Student: What surface of yeast prefoldin does this nanobody cover?

Tutor: It covers a helical face mixing acidic and hydrophobic side chains, the following loop, and a strand that pairs with the binder's CDR2. Every structure and outcome here comes from computation, not experiment.

Student: These are the sequences, each numbered sequentially, without an antibody numbering scheme.

Target: MATEREQFEQISADYAVIQKTMNELIISRQKLETQYQENKIVKDEFDILEKDPSSSSNKLYKLIGSILIPTNLADSQNNINKRITYIQSEISSVELKIKAQQAELETKREAILRLRSKIGSGVAA

Starting binder: QVQLVESGGGLVQAGGSLRLSCAASGSIGFILVMGWYRQAPGKQRELVATILSGGILLYADSVKGRFTISRDNAKNTVYLQMNSLKPEDTAVYYCRHHVRRNGRIYGYWGQGTQVTVSS

The two are predicted to dock like this:
């Protein structure tokens, strides 16, 4: 059986690892949200073009350096919609992991406080 | 409200060049799409060129290779460089912007600028 001091040290180490993991997940979620907003702008632009009756008779181009490369609106919309769906799924997954990590941190914090109280009572002598 | 002001129109000989500008002012928000349309007498308004983010462009077949659309995001301004002008390019040229503000998309038109190409 581990001593109360050994248990305190182990739970405190576990708490630090969970806290680091949660911080990494929060940063990842923020990065995914930025990616979502960038892709949403492009989607809105394509949706505006699709609704313009005159755009169906015209050709879409991508400018790379000084060269215009033909592209296709329908394929571009399909790709952006798939990318947005993927990003939304990733955000949902990360949010669930953050929630699980928050619950773990609270459990570990309560255990740390209980063990600290026990150790503190013994040390006062 | 957004206000669009076109400039740079005028009279030019066939084969000449003009550069149109369209400046946006007011409660702009985030500009999604900027473009140029034209309307000749007795004809429907038609799309000439559109510029999106990421270097995506749209040109009418009749102007590709002769017209170049560009933008200056810092000035909220879109340009149309018109080279090798033909009498068929004679029209009123309109600027159009689509912006996103408070989760909604708004479309705005300029007042138009006359371009006349003499033979």
């Amino acid at each position: 059986m581990a001593t109360e001091r050994e248990q305190f040290e182990q739970i405190s180490a576990d708490y630090a690892v969970i806290q680091k993991t949660m911080n990494e997940l929060i940063i990842s979620r923020q990065k995914l949200e930025t990616q979502y907003q960038e892709n949403k702008i492009v989607k809105d632009e394509f949706d505006i073009l699709e609704k313009d009756p005159s755009s169906s008779s015209n050709k879409l181009y991508k400018l790379i350096g000084s060269i215009l490369i033909p592209t296709n609106l329908a394929d571009s919309q399909n790709n952006i919609n798939k990318r947005i769906t993927y990003i939304q799924s990733e955000i949902s997954s990360v949010e669930l992991k953050i929630k699980a990590q928050q619950a773990e941190l609270e459990t570990k914090r309560e255990a740390i406080l209980r063990l600290r109280s026990k150790i503190g009572s013994g040390v006062a002598a | 409200q957004v206000q669009l002001v076109e400039s740079g129109g005028g009279l030019v000989q066939a084969g000449g060049s003009l550069r149109l500008s369209c400046a946006a002012s007011g409660s702009i928000g985030f500009i999604l799409v900027m473009g140029w349309y034209r309307q000749a007498p007795g004809k429907q308004r038609e799309l000439v060129a559109t510029i999106l983010s990421g270097g995506i462009l749209l040109y009418a077949d009749s102007v590709k290779g002769r017209f170049t659309i560009s933008r200056d995001n810092a000035k909220n301004t879109v340009y149309l460089q018109m080279n090798s002008l033909k009498p068929e390019d004679t029209a009123v040229y309109y600027c159009r912007h689509h912006v996103r503000r408070n989760g909604r998309i708004y479309g705005y038109w300029g007042q138009g600028t006359q371009v006349t190409v003499s033979s």

Could I56H, in CDR2, weaken the interaction?

Tutor: Unlikely; it is predicted to strengthen it. Like isoleucine, histidine lies against the target's Leu60 and Lys62, but it also reaches Phe46, perhaps because its flat ring suits an aromatic neighbour. This candidate becomes the incumbent, the design to beat.

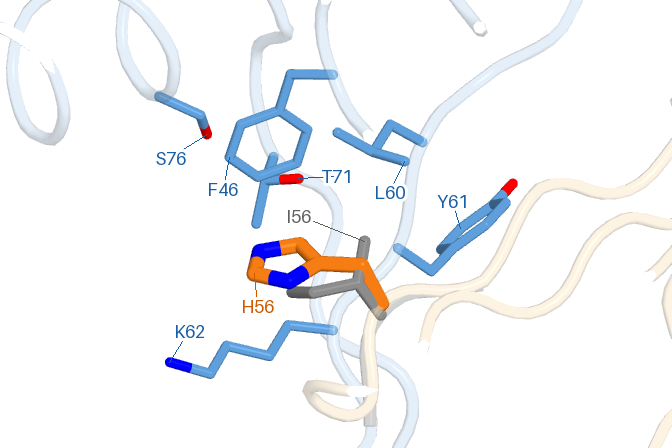
I56H near the target's Phe46, Leu60 and Lys62, with the old side chain gray, the new one orange and target residues blue. Only one of the repeated predictions is pictured each time, with dashes for its possible hydrogen bonds; the text counts only contacts that most of the models share.

Student: Is L52R with L57V, both in CDR2, bad news for binding?

Tutor: Yes, the predictions say so, and the incumbent stays. The binder docks differently: arginine leaves the target's Glu45, Phe46 and Leu49 for Glu38, Asn39 and Val42, while position 57 pairs with target Leu63 instead of Tyr61. A charge may suit that largely hydrophobic patch poorly, though neither substitution is isolated.

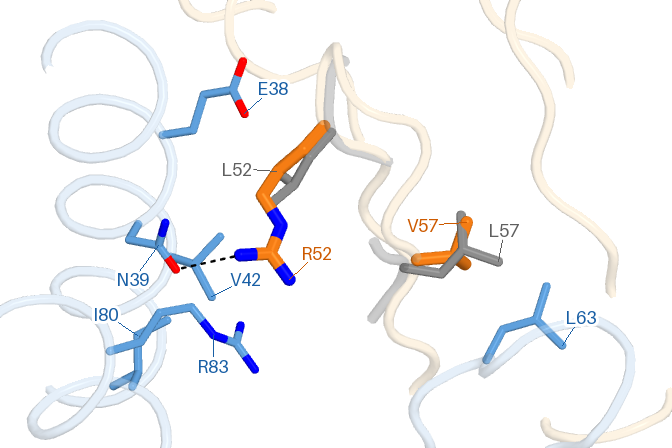
L52R and L57V near target Glu38, Asn39, Val42 and Leu63, with the old binder laid onto the new pose.

Student: Would V33N with L58Y be preferred over the incumbent?

Tutor: Yes, it is predicted to bind better, and both carry forward. In CDR1, asparagine keeps valine's contacts with target Glu45 and Ile48 and adds a hydrogen bond to the Glu45 backbone. In CDR2, position 58 trades target Leu49 and Asn58 for Lys62 and Thr71. The framework also gains a backbone bond to target Ser54. Either substitution could be responsible.

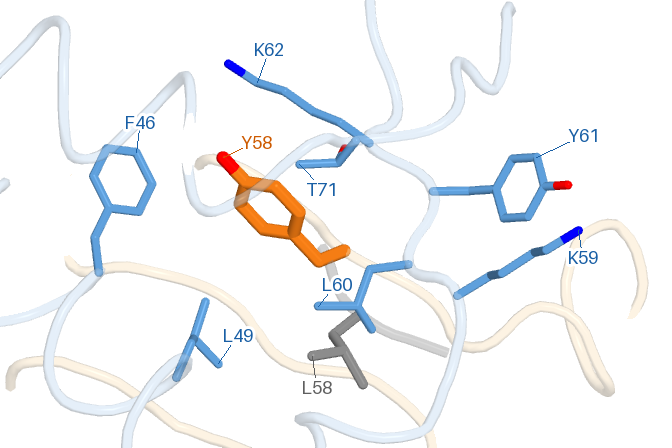
L58Y near target Leu49, Lys62 and Thr71.

Student: What does L32W do to affinity?

Tutor: It lowers predicted affinity sharply. This CDR1 leucine rests on the target's Glu45 and Ile48, and with tryptophan no reliable binding arrangement emerges. The ring is probably too bulky there.

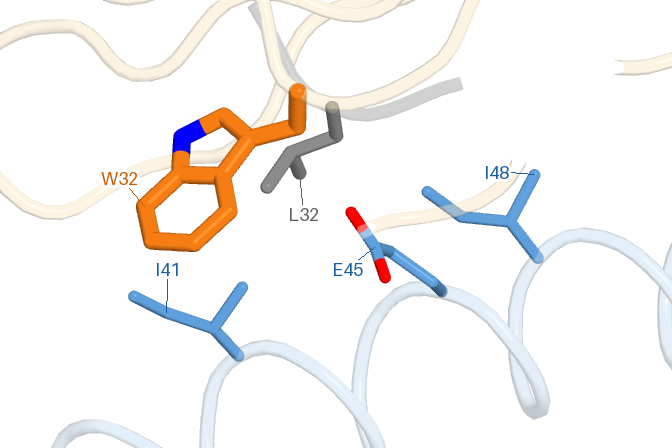
L32W laid onto the earlier pose, near target Ile41, Glu45 and Ile48.

Student: Could L32W together with H56M weaken the interaction?

Tutor: Yes, it likely weakens it greatly. The binder shifts, tryptophan moves to target Ile41, and the binder's Asn33 loses its hydrogen bond. Methionine adds target Leu60 and Thr71 to histidine's Lys62 contact. Since L32W does badly alone, it is the likelier cause.

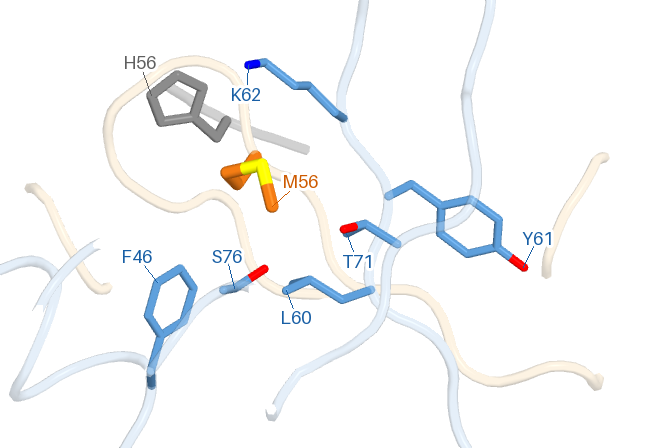
H56M near target Leu60, Lys62 and Thr71.

Student: Is F30D with L32I bad news?

Tutor: Yes, very bad in the predictions. The binder's Phe30, in CDR1, covers target Ile41, a hydrophobic contact that aspartate gives up. Isoleucine keeps leucine's partners, but the binder's Asn33 loses its hydrogen bond. The blame cannot be divided.

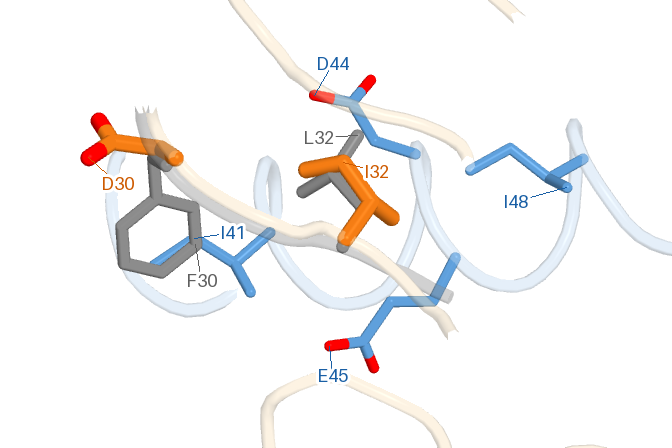
F30D and L32I near target Ile41, Glu45 and Ile48.

Student: Would Y59F with R96N be preferred?

Tutor: No; neither design is predicted to bind better, so the incumbent stays. In CDR2, phenylalanine keeps tyrosine's backbone bond to target Tyr61 and contact with Leu68, adding Leu63, so the hydroxyl seems dispensable. In CDR3, asparagine loses only arginine's faint touch on target Asp52.

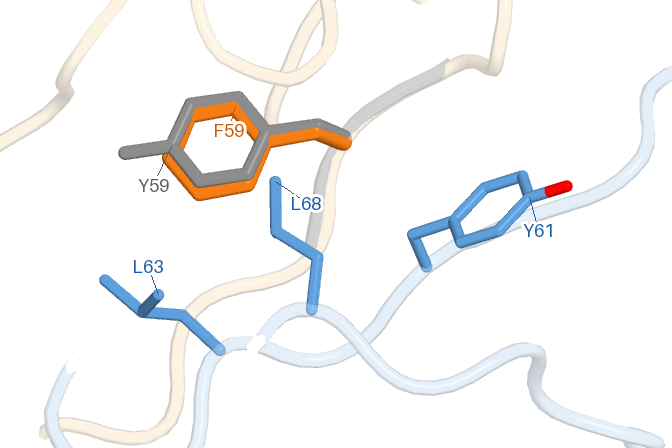
Y59F near target Tyr61, Leu63 and Leu68.

Student: What do N33T and S53M do to affinity?

Tutor: Together they lower predicted affinity severely, leaving no dependable model of the complex. The binder's Asn33 and Ser53 both hydrogen-bond to target Glu45, so changing both plausibly removes an anchor.

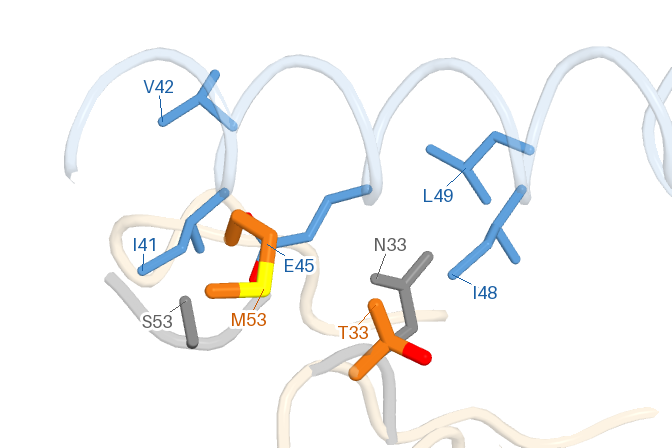
N33T and S53M laid onto the earlier pose, near target Glu45 and Ile48.

Student: Could S53A alone weaken the interaction?

Tutor: Yes, it likely weakens it greatly. This CDR2 serine bonds to target Glu45 through both side chain and backbone, whereas alanine merely grazes Ile41. The binder's Asn33 loses its bond too, suggesting that the hydroxyl steadies a small network.

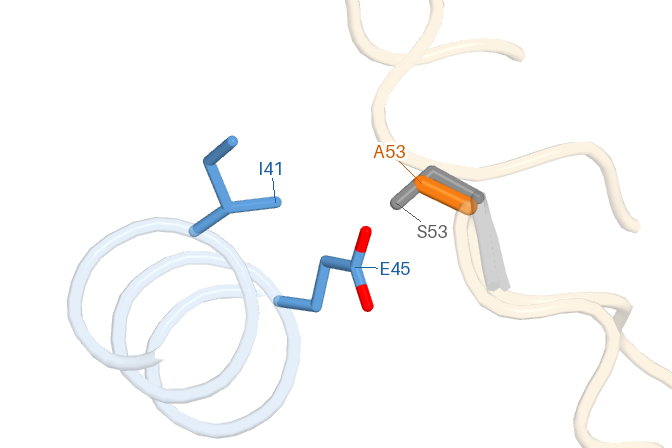
S53A near target Ile41 and Glu45.

Student: Is L52F with H56M bad news?

Tutor: No, it is predicted to be good news, and this becomes the incumbent. The binder's Leu52 by now touches only target Glu45; phenylalanine also reaches Phe46, Leu49 and Leu60. Position 56 moves from target Lys62 to Phe46 and Leu60. Together they appear to fill a hydrophobic patch between helix and strand, though their shares are unknown.

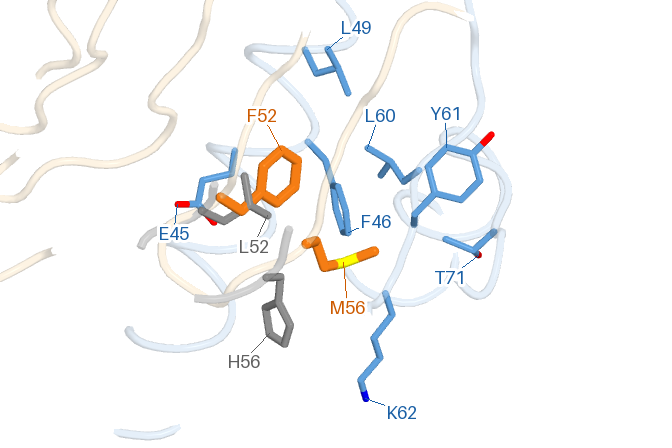
L52F and H56M near target Glu45, Phe46, Leu49 and Leu60.

Student: Would N33T with Y58L be preferred?

Tutor: No, the incumbent is predicted to bind far better; the candidate finds no convincing placement. The binder's Tyr58 now rests on target Leu49 and bonds to the backbone of Ser56 and Ser57. Leucine cannot supply such side-chain bonds, and threonine may fall short of asparagine's reach to target Glu45.

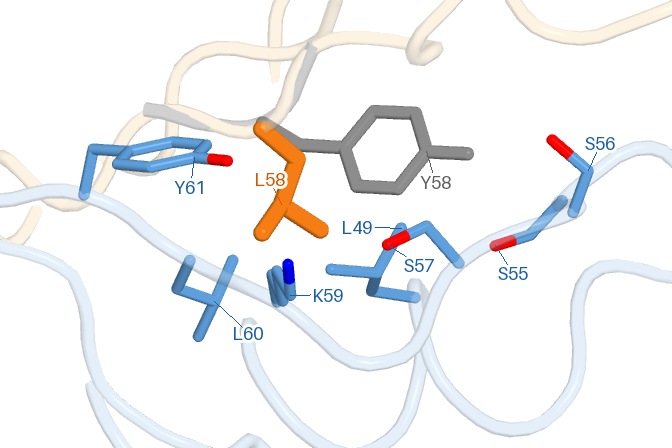
Y58L laid onto the earlier pose, near target Leu49, Ser56 and Ser57.

Student: What do L32F and S53R do to affinity?

Tutor: They lower it steeply in the predictions. Phenylalanine adds target Ile41 and Asp44 to leucine's contacts, but arginine keeps only the backbone bond to Glu45, and the binder's Asn33 loses its bond. An opposite charge may be no replacement for a well-placed hydroxyl, although bulk at position 32 could also hurt.

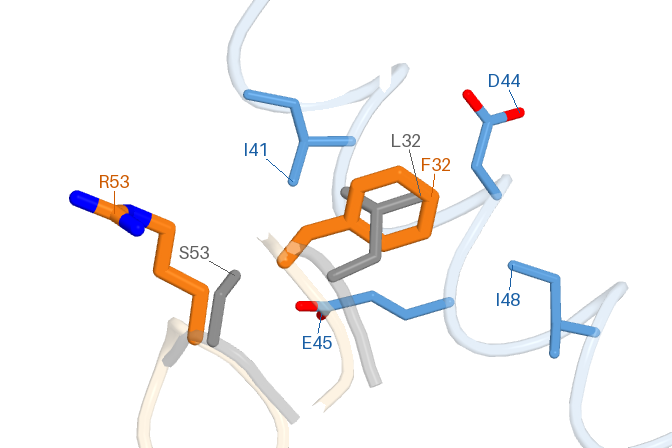
L32F and S53R near target Ile41, Asp44, Glu45 and Ile48.

Student: Could G54K with Y58Q weaken the interaction?

Tutor: Yes, it likely does. Position 54, in CDR2, only brushes the target with either residue. Glutamine keeps target Leu49 but bonds to the backbone of Ser55 and Asn58 instead, and the framework loses contacts with target Ser54. A looser hold on that loop may explain it.

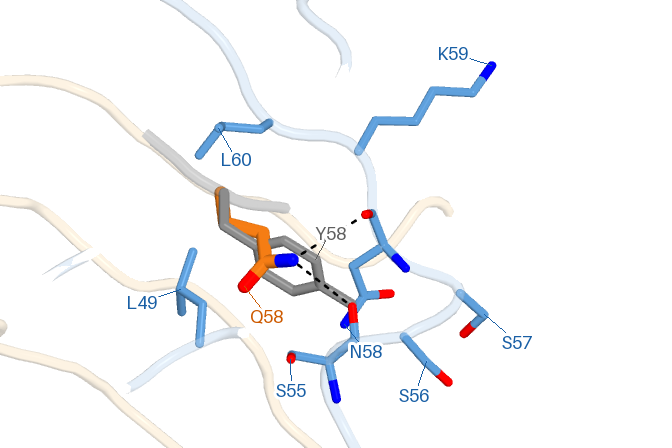
Y58Q near target Leu49, Ser55 and Asn58.

Student: Is Y58L with N102S bad news?

Tutor: Yes, the predicted loss is large. Leucine touches target Leu49, Asn58 and Leu60 but lacks tyrosine's hydrogen bonds to the loop. Position 102, in CDR3, has no lasting contact either way, which points to Y58L without proving it.

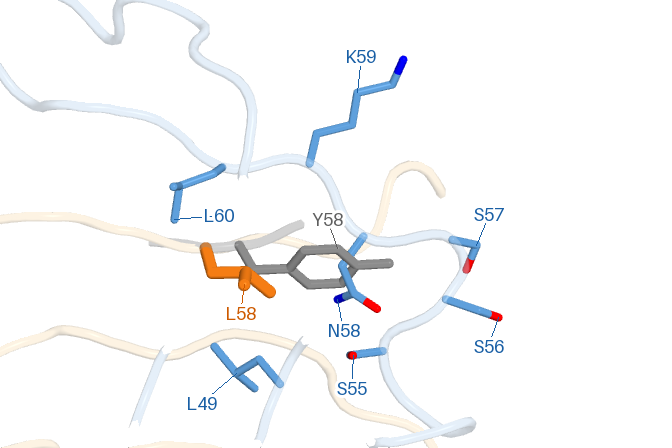
Y58L near target Leu49, Asn58 and Leu60.

Student: Would F52Y be preferred?

Tutor: No, the incumbent should bind far better, and the candidate has no trustworthy modelled position. The only addition is a hydroxyl, which may be crowded or left unpaired among the target's Phe46, Leu49 and Leu60.

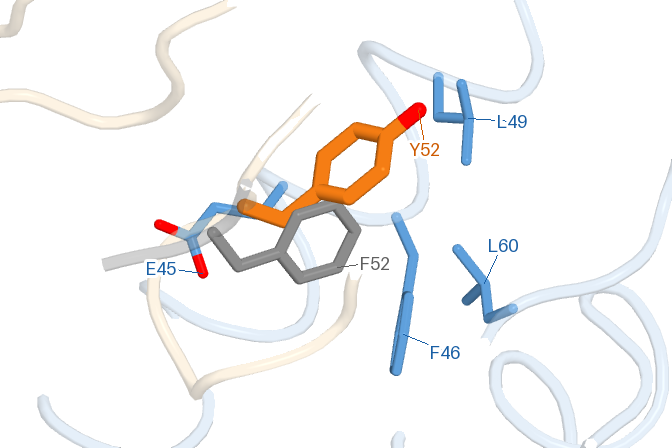
F52Y laid onto the earlier pose, near target Phe46, Leu49 and Leu60.

Student: What does F52Q do to affinity?

Tutor: It lowers predicted affinity heavily. The binder docks differently, with glutamine leaving the hydrophobic patch for target Glu38 and Val42. As with arginine and tyrosine, a polar group seems unwelcome here.

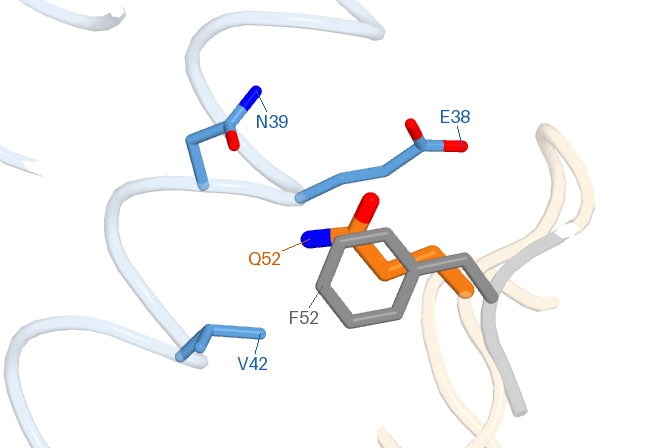
F52Q near target Glu38, Asn39 and Val42, with the old binder laid onto the new pose.

Student: Could N33S weaken the interaction?

Tutor: Yes, it likely weakens it greatly. Serine loses both the hydrogen bond and the packing at target Glu45, and hardly reaches Ile48. It is probably too small for either job.

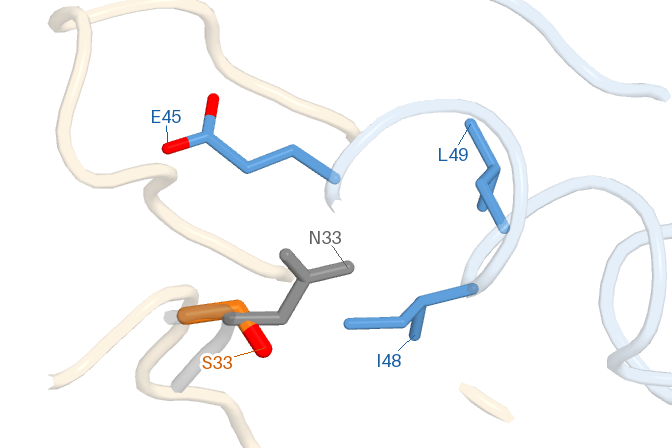
N33S near target Glu45, Ile48 and Leu49.

Student: Is S53A with Y59R bad news?

Tutor: Yes, predicted binding is far worse, with no credible docking. Arginine replaces a ring that rests on target Leu68, but S53A is already very damaging alone, so arginine's effect is unclear.

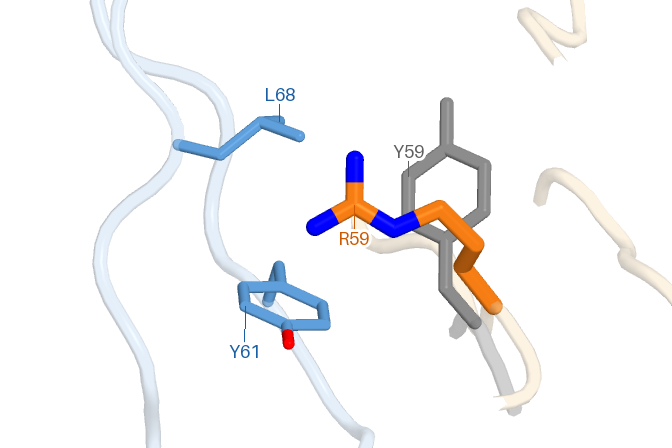
Y59R laid onto the earlier pose, near target Tyr61 and Leu68.

Student: Which design is best overall?

Tutor: The incumbent carrying V33N, L52F, I56M and L58Y relative to the start. It is predicted to bind far better than the starting design, though its modelled interface is only moderately certain.

Final binder: QVQLVESGGGLVQAGGSLRLSCAASGSIGFILNMGWYRQAPGKQRELVATIFSGGMLYYADSVKGRFTISRDNAKNTVYLQMNSLKPEDTAVYYCRHHVRRNGRIYGYWGQGTQVTVSS

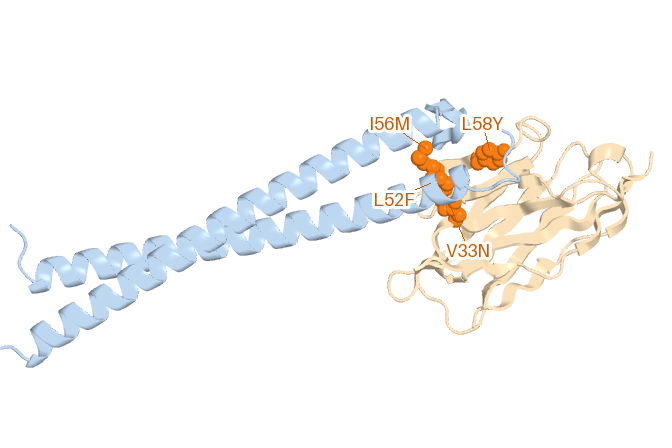
The whole final complex, with the target pale blue, the binder pale orange and side chains differing from the start as orange spheres.

Student: What does this target want from a binder?

Tutor: The predictions favor small, precisely placed hydrogen-bonding groups around target Glu45, supplied by the binder's Asn33 and Ser53. They favor nonpolar side chains over target Phe46, Leu49 and Leu60, here the binder's Phe52 and Met56, and tyrosine at binder position 58 to hold the serine-rich loop. The binder's Phe30 and Leu32 cover target Ile41 and Ile48, while its Leu57 backbone pairs with target Tyr61.

On the binder, they argue against polar groups at 52, bulky rings at 32, serine or probably threonine at 33, and giving up Ser53 or Tyr58.